The target is a DUF1934 domain-containing protein from Negativicoccus succinicivorans.

Target sequence: MKAVIITVNTLQRDENGQEESIELTTKGTYEKQGDVQILCYDESSLTGLTGTRTTLKLFPHSLVLMRDGKITQQQEFLPGTSQKSLYETPFGNVTLTMYTHELTHTLTNGEGEIELRYDVALEGVHANYNELIIRSREDGTN

Starting nanobody, numbered sequentially along the chain: QVQLQESGGGLVQAGGSLRLSCAASGSVPKNSVMGWYRQAPGKQREFVAISKSSIIYNAGSVKGRFTISRDNAKNTVYLQMNSLEPEDTAVYYCNVFQNFLLYWGQGTQVTVSA

This is the structural model for those sequences.
Amino acid sequence: MKAVIITVNTLQRDENGQEESIELTTKGTYEKQGDVQILCYDESSLTGLTGTRTTLKLFPHSLVLMRDGKITQQQEFLPGTSQKSLYETPFGNVTLTMYTHELTHTLTNGEGEIELRYDVALEGVHANYNELIIRSREDGTN
Amino acid sequence: QVQLQESGGGLVQAGGSLRLSCAASGSVPKNSVMGWYRQAPGKQREFVAISKSSIIYNAGSVKGRFTISRDNAKNTVYLQMNSLEPEDTAVYYCNVFQNFLLYWGQGTQVTVSA
Repeated sequence: MKAVIITVNTLQRDENGQEESIELTTKGTYEKQGDVQILCYDESSLTGLTGTRTTLKLFPHSLVLMRDGKITQQQEFLPGTSQKSLYETPFGNVTLTMYTHELTHTLTNGEGEIELRYDVALEGVHANYNELIIRSREDGTN
Repeated sequence: QVQLQESGGGLVQAGGSLRLSCAASGSVPKNSVMGWYRQAPGKQREFVAISKSSIIYNAGSVKGRFTISRDNAKNTVYLQMNSLEPEDTAVYYCNVFQNFLLYWGQGTQVTVSA
């Protein structure tokens, strides 16, 4: 397990082209198990998910996002497909559907970038288009 | 932050009607997804209806009986419930999905007597 600095940039675009973005920089961990690269970090108030830990499992051709804590979620992103997940909160659960347009990545030994473009729907109703860029670098020490 | 307040619940006889309201405080964009869910005793919370702009989706179990509408000037979503059945008895919750977050109201009780 390697200490890393993770920068997560999210961009959300509505049907009118209006964009909102959030950037989070945080400490996290990197691990590789076979061909699967794993990034793990804690969410913060910037994302509204304080108390939730996010795990990203990067496979050669897909990405699995898992959240555990204040919410529980497991979401697969496989380019060209729609995948459902259950978004679990203390107050109730909803069904999300993600259509993945593109997944590209250059992550090696905990350093590099993951880029994901997808649409999200809640109970079959389109909510927004999203871009997710995750950058990771080794947490340096002197 | 978004806060939601439901109102309009109560006791009604089967075949009757109720209109629920859900007022949102804070900034809620017109393109946010707002909707209604319900939870009967001993059951999981289930989807009832969802609205984004002019697009409306209803759960099959309430299709044709319930109508969702939205007043963006008042940041309020409504649920018109007609031809109510005892099986519609539940706590009704509104929600909004915005900025990767799901906000819930506290709920309003609807009780349909035979």

All structures and changes in binding described here are computed, not measured.

## Variant 1: position 97

The mutation is F97→L, and its predicted classification is affinity-reducing. In the binder's CDR3, F97 rests against the target's L122 and A127. Leucine is also hydrophobic, but only grazes these residues and V120. The smaller side chain probably leaves this nonpolar patch underfilled, and the starting design remains the running best.

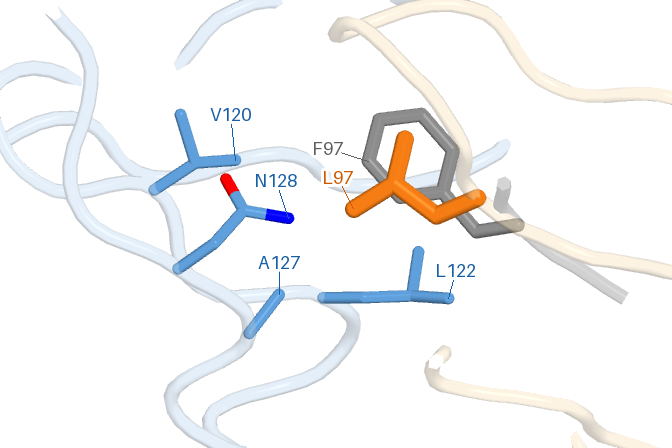
F97→L beside V120, L122, A127 and N128, with the old side chain gray, the new one orange and target residues blue. In every panel, a dashed line is a polar contact in that particular model; only those that persist from model to model count as bonds in the text.

## Variant 2: positions 99, 100 and 102

For the N99→K + F100→N + L102→V variant, predicted affinity rises relative to the running best. In CDR3, K99 turns a hydrogen bond with the target's E20 into a salt bridge. F100 lay against the target's Q12 and N130, whereas N100 hydrogen-bonds to both and to N128, a natural pairing of amide side chains. V102 keeps leucine's contacts with the target's Y87 and V94 and adds a hydrogen bond from its backbone to Y87.

Each change is chemically plausible, but none can be credited alone. All three are carried forward.

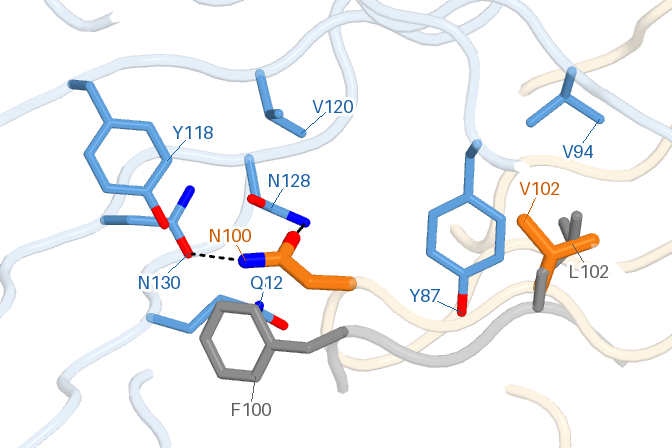
F100→N and L102→V, with target residues including Q12, Y87, V94, N128 and N130.

## Variant 3: positions 31, 97 and 100

Against the target, N31→H + F97→I + N100→L makes for a much worse predicted binder. In CDR1, H31 moves a hydrogen bond from the target's D14 to N16. I97 touches the target's V94 and L122, but loses the L96, V120 and A127 contacts that phenylalanine has in the running best. L100 bonds to the target's Y87 through its backbone, yet its side chain cannot replace asparagine's hydrogen bonds. Both CDR3 losses probably contribute, and the set is dropped.

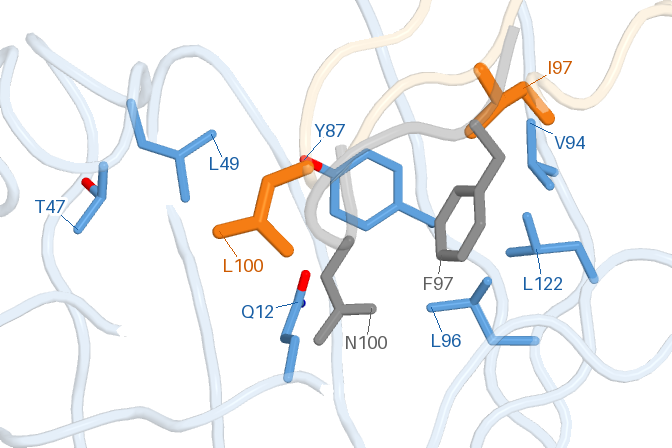
N100→L and F97→I, with target residues including Q12, Y87, V94, L96 and L122.

## Variant 4: positions 55 and 56

I55→R + I56→V, applied to this binder, is predicted to yield tighter binding. Neither CDR2 position touches the target consistently, before or after, so the contacts do not explain the gain. Both mutations join the running best.

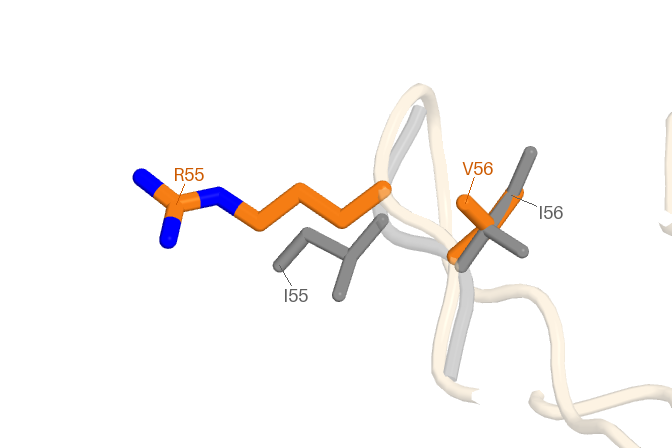
I55→R and I56→V, with no target residue near enough to be drawn.

## Variant 5: positions 99, 100 and 101

Assuming the binder acquires K99→R + N100→W + L101→G, the complex is expected to be much less stable. R99 preserves the salt bridge to the target's E20 and also reaches I22. W100 gives up asparagine's polar network for contact with the target's T10 and backbone-mediated bonds to R67 and Y87. G101 has no side chain to cover the target's G48 and L49 as leucine did. With the charge pair intact, positions 100 and 101 are the likelier causes. None of the mutations is kept.

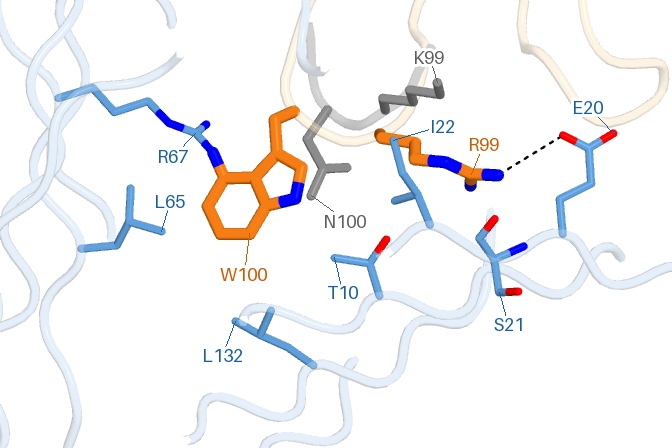
N100→W and K99→R, with the old binder laid onto the new pose, near target residues including T10, E20, I22 and R67.

## Variant 6: position 101

L101→Y is classified by the prediction as affinity-reducing. Tyrosine keeps contact with the target's L49 and reaches K70, but leaves G48. A new salt bridge between the binder's R55 and the target's E15 does not rescue the variant. Leucine seems to fit this target loop better than a longer aromatic side chain, and it stays.

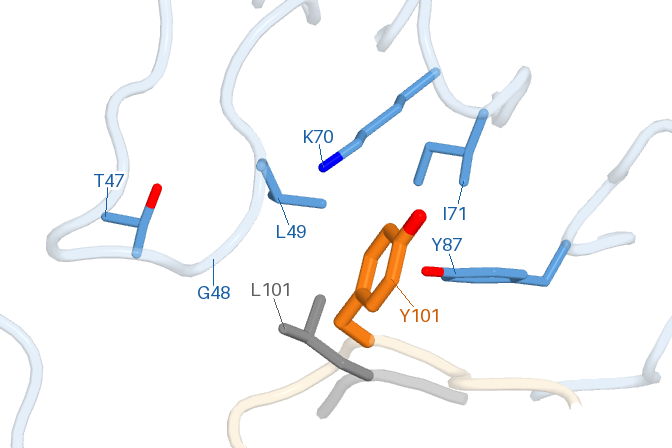
L101→Y, with target residues including G48, L49 and K70.

## Variant 7: positions 57, 99 and 101

With Y57→R + K99→L + L101→Y, predicted affinity falls below that of the running best. In CDR2, R57 retains tyrosine's contact with the target's V125, adds E123 and G124, and hydrogen-bonds to the E123 backbone. Uncharged L99 forfeits the salt bridge to the target's E20, and Y101 again loses the target's G48. Since L101→Y is unfavorable alone, the other two mutations cannot be judged separately. The running best is unchanged.

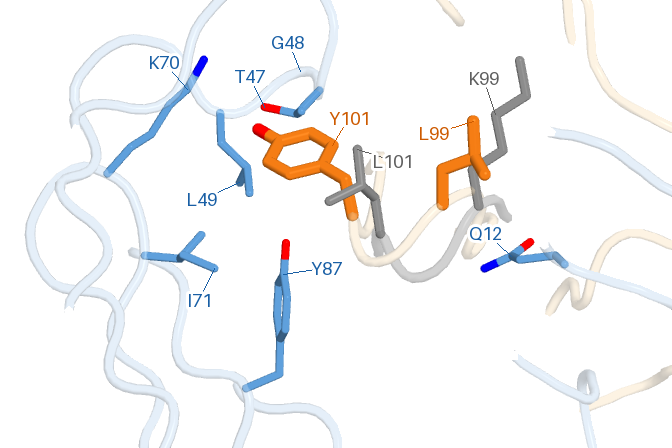
L101→Y and K99→L, with target residues including Q12, T47, G48 and L49.

## Variant 8: position 33

V33→G makes for a worse binder in the model. V33, in CDR1, shares the target's L122 and A127 with the binder's F97, and glycine loses both contacts. The binder's K52 and N100 also lose hydrogen bonds, to the target's H126 backbone and Q12 respectively. Valine may therefore both fill space and steady the surrounding interface, and it is retained.

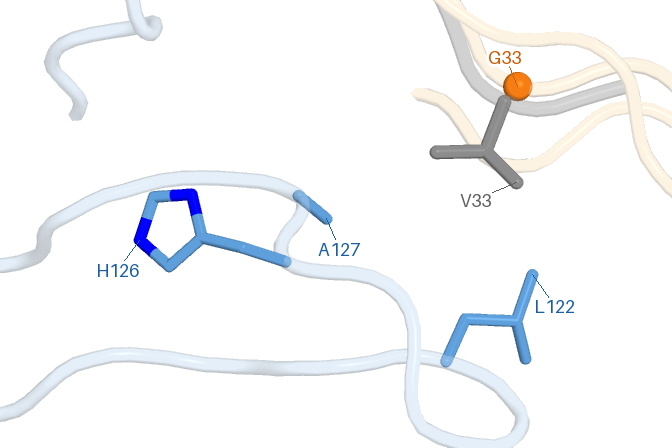
V33→G beside the target's L122, H126 and A127.

## Variant 9: position 57

Applied to the running best, Y57→N yields a tighter predicted binder. Tyrosine leaned on the target's V125, while asparagine instead hydrogen-bonds to the backbone of E123. A short polar side chain appears to suit this target loop better than a large ring, even though the binder's K52 loses its bond to the target's H126 backbone. N57 is carried forward.

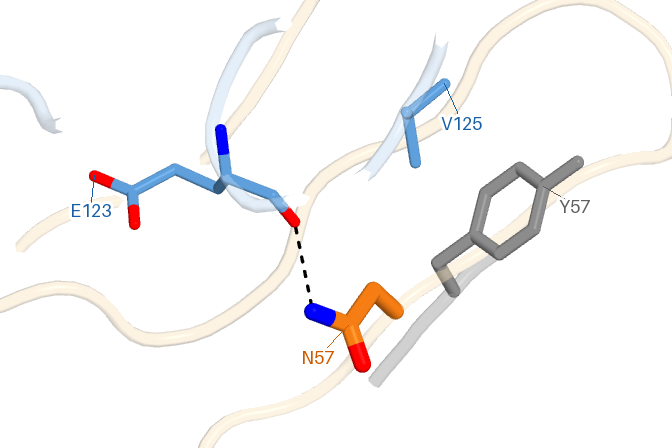
Y57→N beside the target's E123 and V125.

## Variant 10: positions 97 and 101

If the binder acquires F97→M + L101→K, the modelled complex becomes far less stable. M97 holds the target's L96 and L122 but loses V120 and A127, suggesting that a flexible chain covers this patch less well than a flat ring. K101 hydrogen-bonds to the target's G48 backbone but gives up the hydrophobic contact with L49. The binder's V102 also loses its bond to the target's Y87. Either mutation could be responsible, and neither is kept.

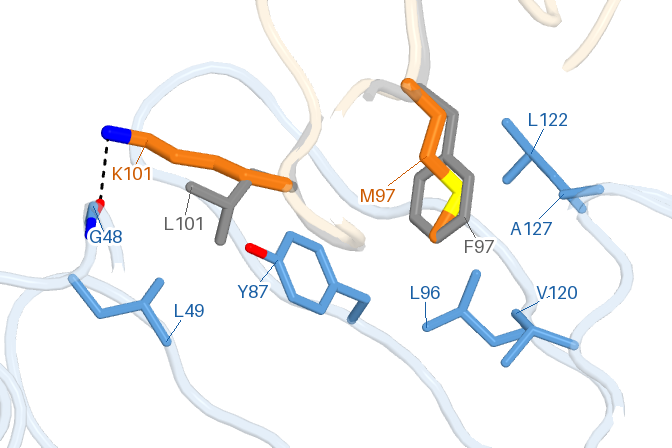
F97→M and L101→K, with target residues including G48, L49, L96, V120, L122 and A127.

## Variant 11: position 57

For N57→W, the computed classification is affinity-reducing. Tryptophan trades the bond to the target's E123 backbone for contact with V125, much like the original tyrosine. The binder's K52 gains contacts with the target's V125 and H126, but these apparently do not compensate. N57 stays.

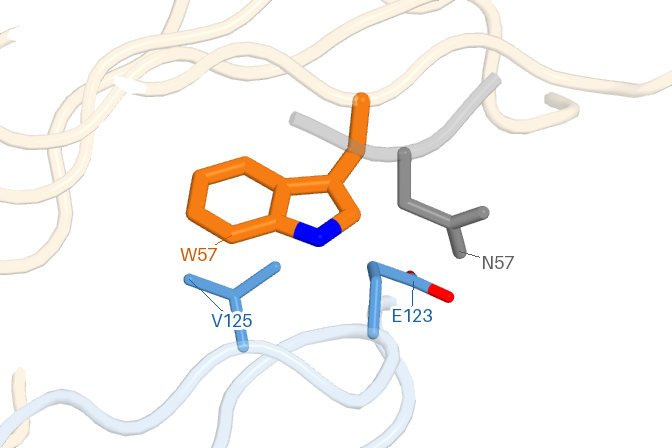
N57→W beside the target's E123 and V125.

## Variant 12: position 57

For the N57→L variant, predicted affinity falls relative to the running best. Leucine is close to asparagine in size, but its side chain cannot hydrogen-bond and only brushes the target's E123. This comparison suggests that asparagine's advantage comes from its polar group, beyond simply being smaller than a ring. N57 is again retained.

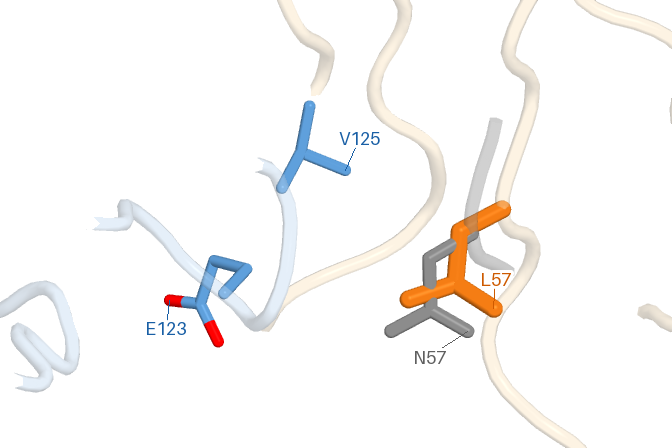
N57→L next to E123 and V125 of the target.

## Variant 13: positions 57, 97 and 101

N57→S + F97→H + L101→W makes for a far worse predicted binder. S57 preserves the bond to the target's E123 backbone. The more polar ring of H97 touches the target's V94 and L122 but loses L96, V120 and A127. W101 leaves the target's G48 and extends over L49, K70 and I71. Between them, the binder's N100 loses its bonds to the target's Q12 and N130 and finds other partners. A disturbed CDR3 seems a likelier cause than the serine, and all three mutations are discarded.

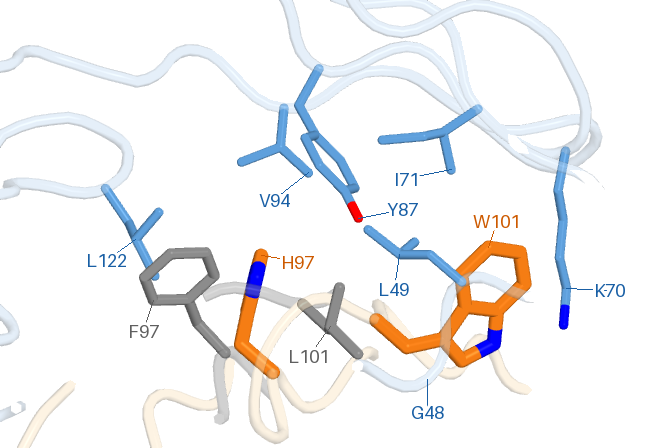
L101→W and F97→H, with target residues including L49, K70, I71, V94 and L122.

## Variant 14: position 95

N95→E, applied to this binder, yields predicted binding about equal to that of the running best. At the base of CDR3, asparagine only skims the target's V94, and glutamate only skims L122. Such marginal contact may explain why the new charge is tolerated. The running best keeps N95.

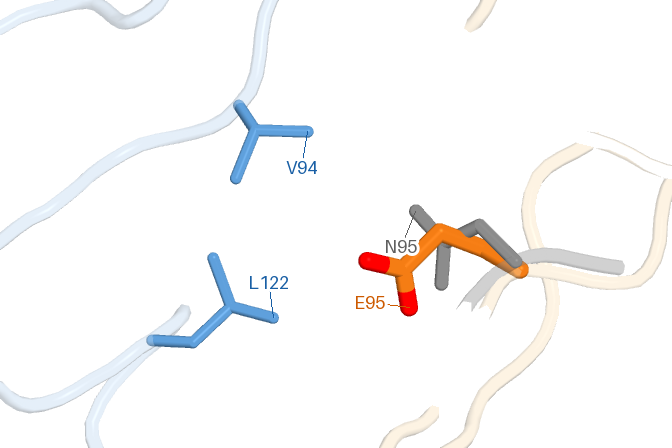
N95→E beside the target's V94 and L122.

## Variant 15: positions 53, 97 and 102

Assuming S53→D + F97→R + V102→Y, the complex is predicted to be much less stable. In CDR2, S53 hydrogen-bonds to the target's E15, whereas D53 places a like charge beside it. R97 bonds to the target's N128, but keeps only L122 of phenylalanine's nonpolar partners. Y102 still touches the target's Y87 and V94 and adds L122, but loses the backbone bond to Y87. Repulsion, poorer packing and lost hydrogen bonds may all contribute, and the set is not kept.

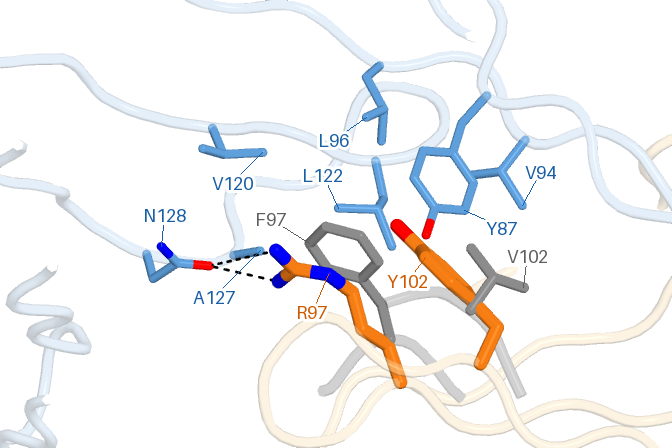
F97→R and V102→Y, with target residues including Y87, V94, L122 and N128.

## What the target asks of a binder

The overall best is variant 9, which carries I55→R + I56→V + Y57→N + N99→K + F100→N + L102→V. It is predicted to bind far better than the starting design, with a confidently modelled interface.

Final sequence: QVQLQESGGGLVQAGGSLRLSCAASGSVPKNSVMGWYRQAPGKQREFVAISKSSRVNNAGSVKGRFTISRDNAKNTVYLQMNSLEPEDTAVYYCNVFQKNLVYWGQGTQVTVSA

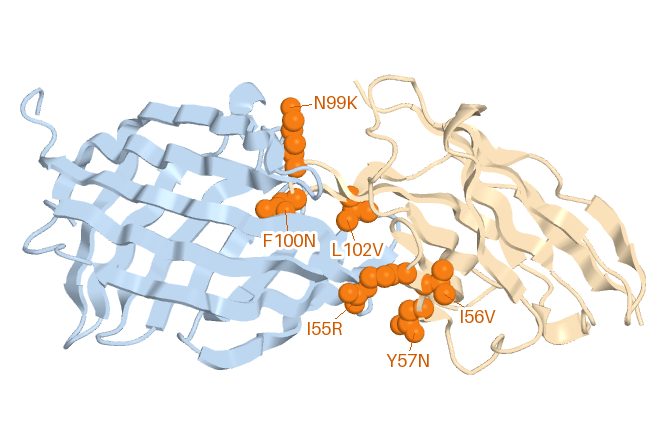
The final complex, with the target pale blue, the binder pale orange and side chains that differ from the start as orange spheres.

The predictions favor hydrophobic coverage of the target's strands, with the binder's F97 across L96, V120, L122 and A127, and V33 alongside. The binder's L101 suits the target's G48 and L49, and V102 sits against Y87 and V94. The framework residues Y37, R45, F47 and W104, never varied here, contact the target's F91 to V94 stretch and E123.

Around these, the predictions favor matched polar groups, most clearly the binder's N57 at the target's E123 backbone. The best design also pairs its N100 with the target's Q12, N128 and N130, its K99 with E20, and its K52 and S53 with E15, though none of these is tested alone. It includes R55 and V56 too, whose joint benefit is unexplained.

Single mutations argue against leucine at binder position 97, glycine at 33, tyrosine at 101, and aromatic or leucine side chains at 57. Combined mutations suggest, less firmly, avoiding other replacements of F97 or L101, hydrophobic residues at 100, loss of the positive charge at 99, and an acidic side chain near the target's E15.